# Edits to a nanobody designed against a Chondromyces STAS/SEC14 domain-containing protein

Target, a STAS/SEC14 domain-containing protein from Chondromyces (possibly one domain of it): MFLIKVDRIRALVLCTLWGRIELDEMRRFDTEFGDALTCLQGRNIRINADFRGLKPVAPQIAEILRRRQEHALDCGATKIAEVADSEVLSLQLTRIARESGADRITRRFPTDLAARVWLLDDQA

Starting binder, a 116-residue nanobody (VHH): EVQLVESGGGLVQAGGSLGLSCSASGLISEYDFDGWYRQAPGKQREFVARISDDGRKRYADTVKGRFTISRDNAKNTVYLQMNSLKPEDTAVYYCSSIAVGTGRYWGQGTLVTVSS

The site on the target comprised helical residues (Glu70, Leu73, Asp74, Arg98, Glu99, Trp118), strand residues (Lys79, Arg107) and the loop segments Gln41–Asn44, Gly76–Thr78, Asp103–Ile105 and Gln123–Ala124. The nanobody met it with its binding loops (CDR1, CDR2 and CDR3) and part of its framework. All structures were predicted, and every binding outcome was inferred from them rather than measured.

Numbering is sequential along each chain and follows no antibody scheme, and both starting chains had an Arg104. Each mutant was made by editing the best design so far.

(1) The CDR3 edit p.Arg104Ala sharply decreased predicted affinity and was discarded. Binder Arg104 had hydrogen-bonded to the backbone of target Leu73 and Ala77 and rested against Gly76, and without it the model could not place the nanobody reliably. An alanine side chain has neither the reach nor the donor groups for such bonds, which probably explained the loss.

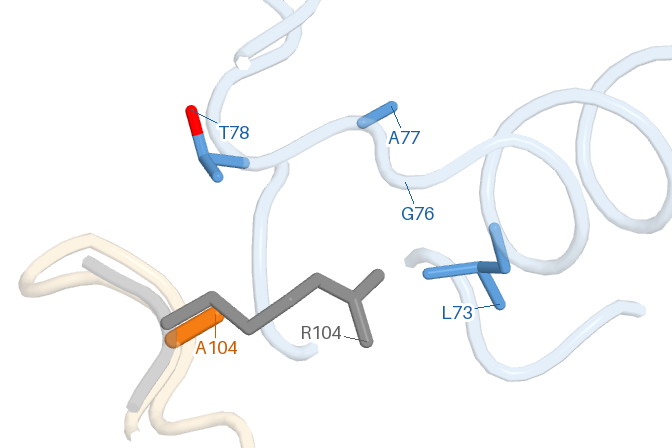
Binder edit p.Arg104Ala overlaid on the earlier pose, with the old side chain gray, the new one orange, and target Leu73, Gly76, Ala77 and Thr78 blue. These views use one predicted model apiece and draw its polar contacts as dashes; only those that persist from model to model count as bonds in the text.

(2) With p.Val100Arg in CDR3, predicted affinity increased, and this mutant became the best design so far. Valine had only grazed target Arg104, whereas arginine lay against it and formed a salt bridge with target Asp103. These gains apparently outweighed the nearby positive charge of target Arg98. Elsewhere, the framework gained contacts with target Gln41 and Gly42, while binder Arg50 lost its hydrogen bond to target Leu73 and binder Asp54 its salt bridge to target Arg98.

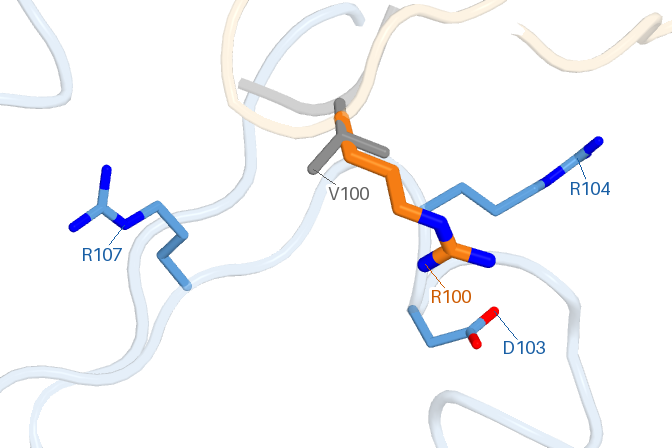
Binder edit p.Val100Arg beside target Asp103, Arg104 and Arg107.

(3) Combining p.Arg100Trp, p.Thr102Leu and p.Arg104Tyr in CDR3 made the nanobody far less likely to bind, by the model, and the edits were dropped. No dependable pose emerged. The replaced residues had supplied, respectively, the salt bridge to target Asp103, packing on Ala124, and contacts with Leu73, Gly76 and Thr78. Removing binder Arg104 might have sufficed, as in mutant 1, but the effects were not separated.

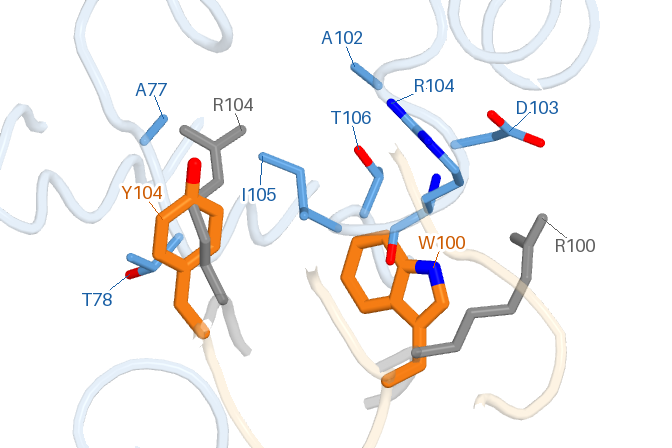
Binder edits p.Arg104Tyr and p.Arg100Trp superposed on the earlier pose, with target Ala77, Thr78 and Ala102–Thr106.

(4) The CDR3 edit p.Ile98Val left predicted affinity about the same and was not adopted. Valine packed against target Arg104 and Ile105 as isoleucine had, suggesting that this patch did not need the extra carbon.

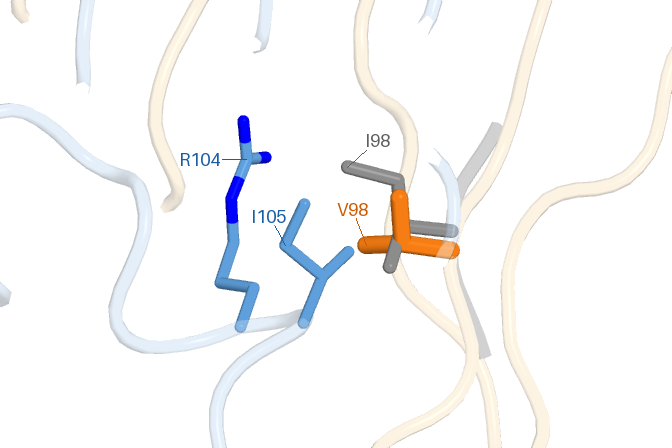
Binder edit p.Ile98Val with target Arg104 and Ile105.

(5) A mutant carrying p.Phe33Leu in CDR1 with p.Ile98Val and p.Gly101Tyr in CDR3 was about as likely to bind, by the model, and was set aside. Binder Tyr101 packed against target Arg107 and bonded through its backbone to Trp118, where glycine had made little contact. However, binder residue 33 lost its backbone hydrogen bond to target Arg104, and binder Arg104 lost its bond to target Leu73. Gains and losses may have cancelled.

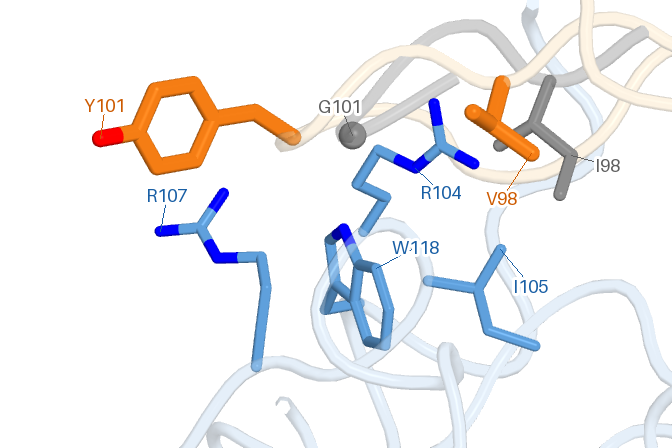
Binder edits p.Ile98Val and p.Gly101Tyr with target Arg104, Ile105, Arg107 and Trp118.

(6) After p.Thr102Pro in CDR3, predicted affinity decreased, so threonine stayed. Proline still touched target Ala124, but binder Asp34 lost a salt bridge to target Arg104, and framework packing on target Gln41 and Gly42 disappeared. Proline restricts the backbone and may have altered how the whole nanobody sat.

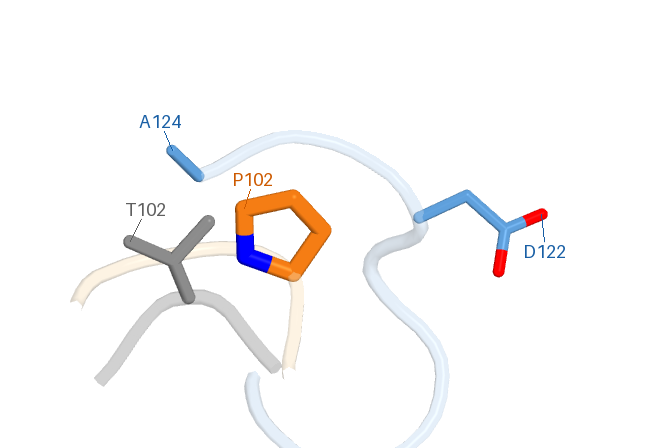
Binder edit p.Thr102Pro near target Asp122 and Ala124.

(7) On its own, p.Phe33Leu made no appreciable difference to predicted affinity and was not retained. Leucine had no lasting contact with the target, so the backbone hydrogen bond from this CDR1 position to target Arg104 appeared dispensable. A new bond from binder Arg56 to the backbone of target Arg98 may have compensated.

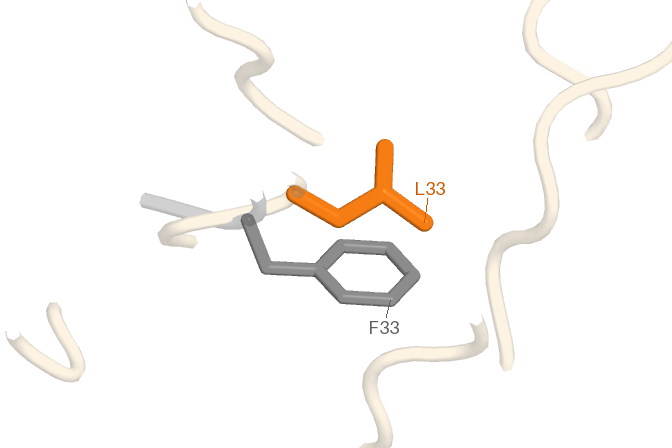
Binder edit p.Phe33Leu, with no target residue near enough to be drawn.

(8) Together, p.Phe33Tyr in CDR1 and p.Asp53Glu and p.Arg58Thr in CDR2 greatly decreased predicted affinity and were rejected. The model found no convincing arrangement of the complex. Previously, binder Phe33 had bonded through its backbone to target Arg104, binder Asp53 had paired with target Arg98, and binder Arg58 had bridged target Glu70 and Asp74. Short, neutral threonine could not replace that last pairing, a plausible cause that was not tested alone.

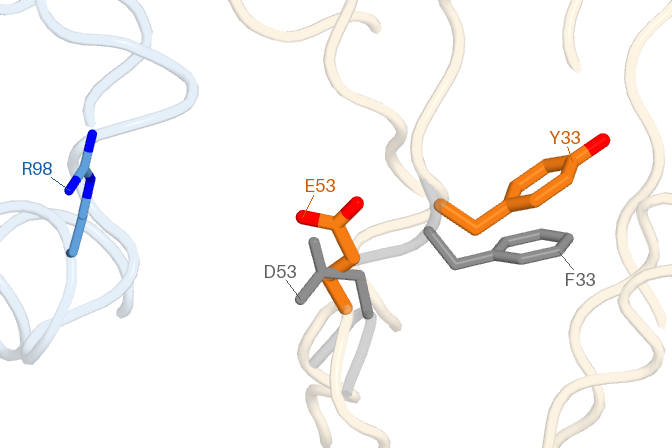
Binder edits p.Phe33Tyr and p.Asp53Glu with target Arg98.

(9) The CDR2 edit p.Arg50Trp left the nanobody much less likely to bind, by the model, and arginine was kept. Binder Arg50 had lain against target Leu73 and formed a salt bridge with Asp74, whereas the mutant had no well-defined pose. A rigid, uncharged indole could not pair with the aspartate and may also have crowded the helix.

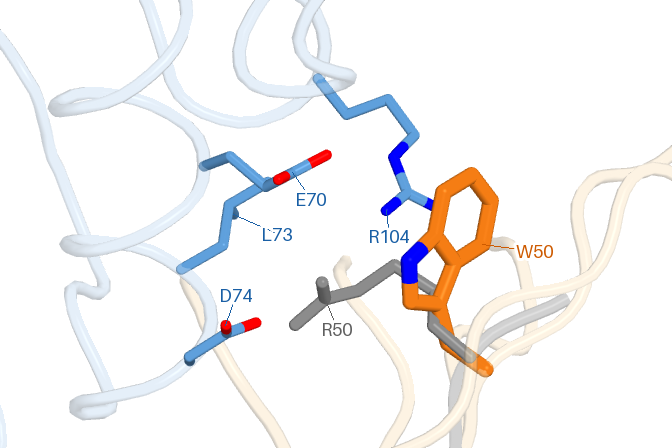
Binder edit p.Arg50Trp placed on the earlier pose, with target Glu70, Leu73, Asp74 and Arg104.

(10) With p.Gly101Glu in CDR3, predicted affinity held roughly steady, and glycine remained. Glycine had only brushed target Arg104 and Trp118, while glutamate formed a salt bridge with target Arg107. The cost of stripping water from the charges may have offset their attraction.

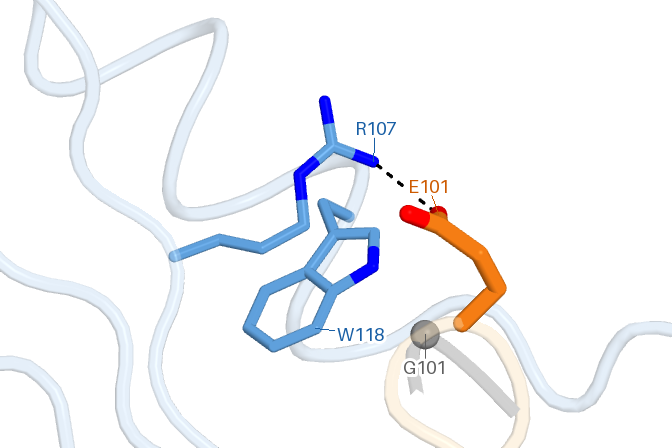
Binder edit p.Gly101Glu beside target Arg107 and Trp118.

(11) The combination of p.Phe33Leu in CDR1 with p.Ile98Val and p.Ala99Asn in CDR3 greatly increased predicted affinity and became the best design so far. Binder Leu33 made no persistent contact, and Val98 preserved the packing on target Arg104 and Ile105. Binder Asn99 just reached target Arg104, where alanine had made no regular contact. Elsewhere, binder Asp53 gained packing on target Arg104, binder Arg45 bonded to target Asn44, and binder Arg50 no longer lay close to the like charge of target Arg104. The first two edits had been neutral singly and in mutant 5, which pointed to Asn99, alone or in concert with them. Its slight contact did not explain so large a gain.

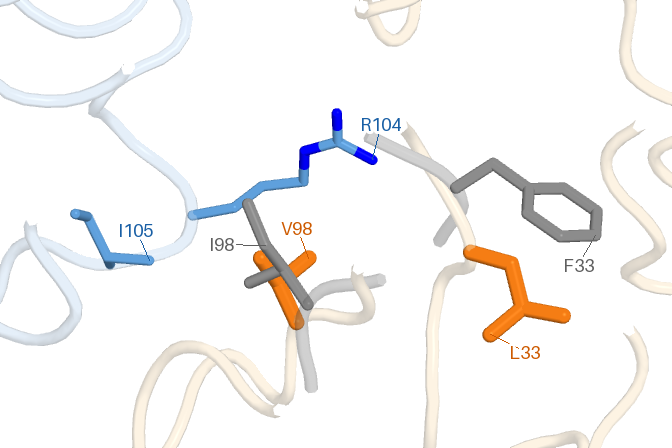
Binder edits p.Ile98Val and p.Phe33Leu with target Arg104 and Ile105.

(12) Introducing p.Ser52Arg and p.Asp53Glu in CDR2 with p.Tyr105Phe in CDR3 left predicted affinity essentially unchanged, and none was carried forward. Binder Arg52 reached the backbone of target Glu99 as binder Arg56 lost its own bond there. Binder Glu53 gave up the aspartate's salt bridges to target Arg98 and Arg104, and binder Phe105 lost the tyrosine's contacts with target Gln123 and Ala124. Either those contacts mattered little or the new arginine made up for them.

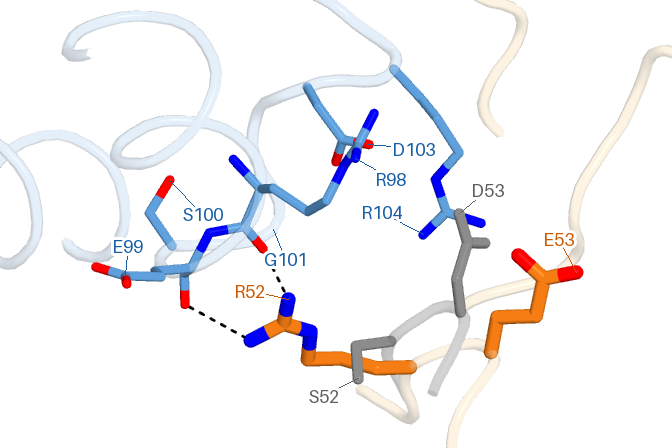
Binder edits p.Ser52Arg and p.Asp53Glu with target Arg98–Gly101, Asp103 and Arg104.

(13) With p.Asp32Glu in CDR1 and p.Arg56Ser and p.Arg58Ala in CDR2, the nanobody was far less likely to bind, by the model, and the mutant was discarded. Its position on the target was uncertain. The original residues had engaged, respectively, target Arg104, the Glu99 backbone, and Glu70 with Asp74. This mutant shared the removal of binder Arg58 with mutant 8, consistent with the acidic helix needing that positive charge, although the other edits could have contributed.

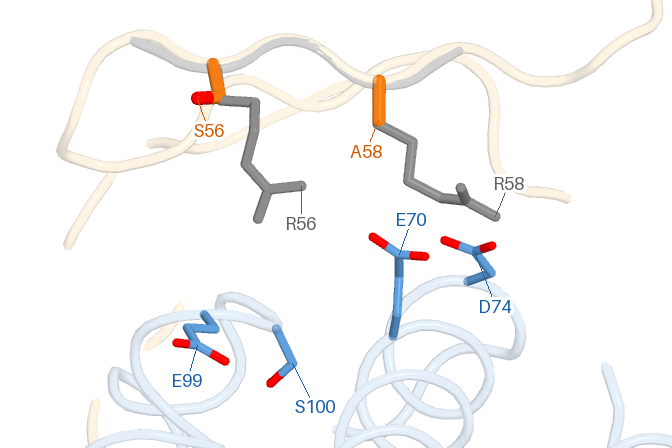
Binder edits p.Arg58Ala and p.Arg56Ser overlaid on the earlier pose, with target Glu70, Asp74, Glu99 and Ser100.

(14) The edits p.Tyr31Phe (CDR1), p.Asp53Glu (CDR2) and p.Arg100Asp (CDR3) decreased predicted affinity and were not kept. Binder residue 31 hardly met the target in either form, and Glu53 again lost the aspartate's salt bridges. Binder residue 100 exchanged its salt bridge with target Asp103 for one with target Arg104. Placing an acid near target Asp103 may have been unfavorable, but this edit was not isolated.

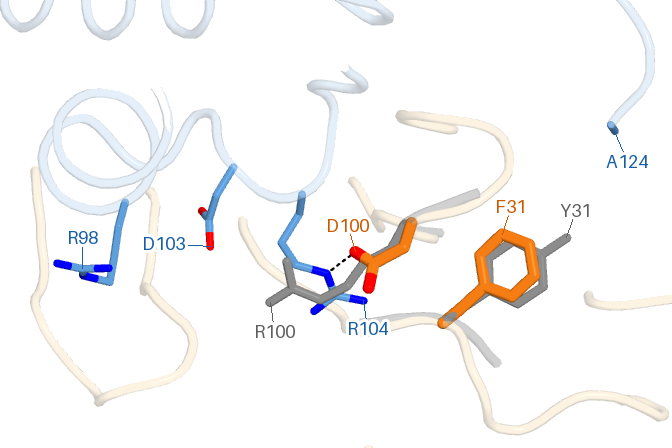
Binder edits p.Arg100Asp and p.Tyr31Phe with target Arg98, Asp103, Arg104 and Ala124.

(15) When p.Tyr31Ile and p.Asp32Tyr in CDR1 accompanied p.Arg104Gly in CDR3, predicted affinity decreased steeply, and the best design so far stood. Binder Ile31 made no stable contact, and Tyr32 packed against target Arg104 in place of a salt bridge. Binder Gly104 kept a backbone-to-backbone bond with target Thr78, but lost the arginine's packing there and its bond to target Ala77. Binder Arg100 also disengaged from target Asp103 and Arg104. Any of these losses could have contributed.

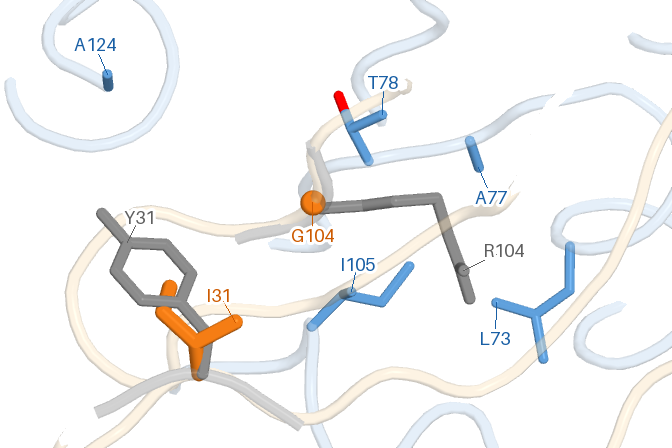
Binder edits p.Arg104Gly and p.Tyr31Ile with target Leu73, Ala77, Thr78, Ile105 and Ala124.

(16) The mutant with p.Arg50Leu in CDR2 and p.Arg100Trp and p.Thr102Phe in CDR3 showed a large decrease in predicted affinity and was rejected. It yielded no trustworthy pose. Hydrophobic side chains had replaced the salt-bridge partners of target Asp74 and Asp103, as well as the threonine beside target Ala124. Lost charge pairing was a likely cause, in line with mutant 9, though added bulk may also have mattered.

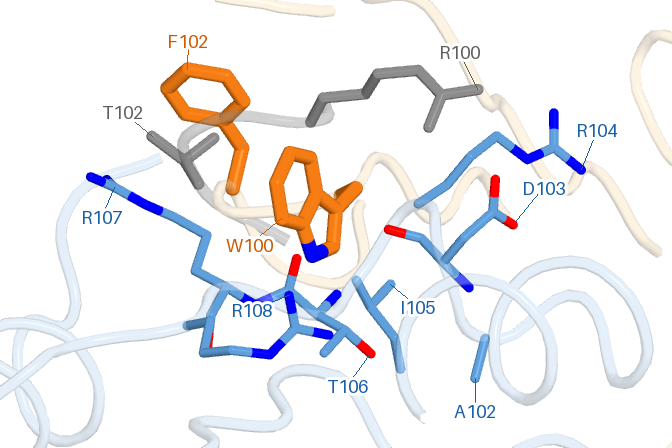
Binder edits p.Arg100Trp and p.Thr102Phe superposed on the earlier pose, with target Ala102–Arg108.

The best design overall was mutant 11, which carried p.Phe33Leu, p.Ile98Val, p.Ala99Asn and p.Val100Arg. Its predicted affinity was far higher than that of the starting binder, and its interface was modelled with confidence.

Final binder: EVQLVESGGGLVQAGGSLGLSCSASGLISEYDLDGWYRQAPGKQREFVARISDDGRKRYADTVKGRFTISRDNAKNTVYLQMNSLKPEDTAVYYCSSVNRGTGRYWGQGTLVTVSS

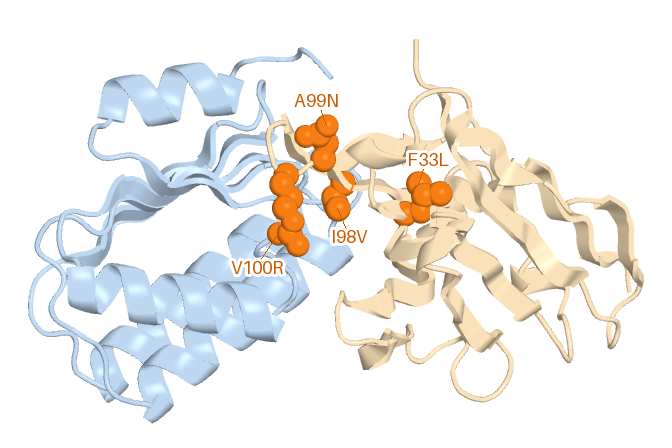
The whole final complex, with the target pale blue, the binder pale orange and the side chains that differ from the start as orange spheres.

The predictions favored a binder that met the target's acids and exposed backbone with arginines. Single edits supported binder Arg50 against target Leu73 and Asp74, binder Arg100 against target Asp103, and binder Arg104 along target Gly76–Thr78. Support for binder Arg58, facing target Glu70 and Asp74, came only from combined edits. Around target Arg104, the favored design placed aspartates at binder positions 32, 34 and 53, with a branched aliphatic residue at 98 that also covered target Ile105. Binder Asn99 was favored in the company of Leu33 and Val98, whereas added contacts from position 101 brought no evident benefit. The predictions argued against proline at binder position 102 and, most strongly, against designs that traded the arginines at 50, 58, 100 or 104 for small or hydrophobic residues.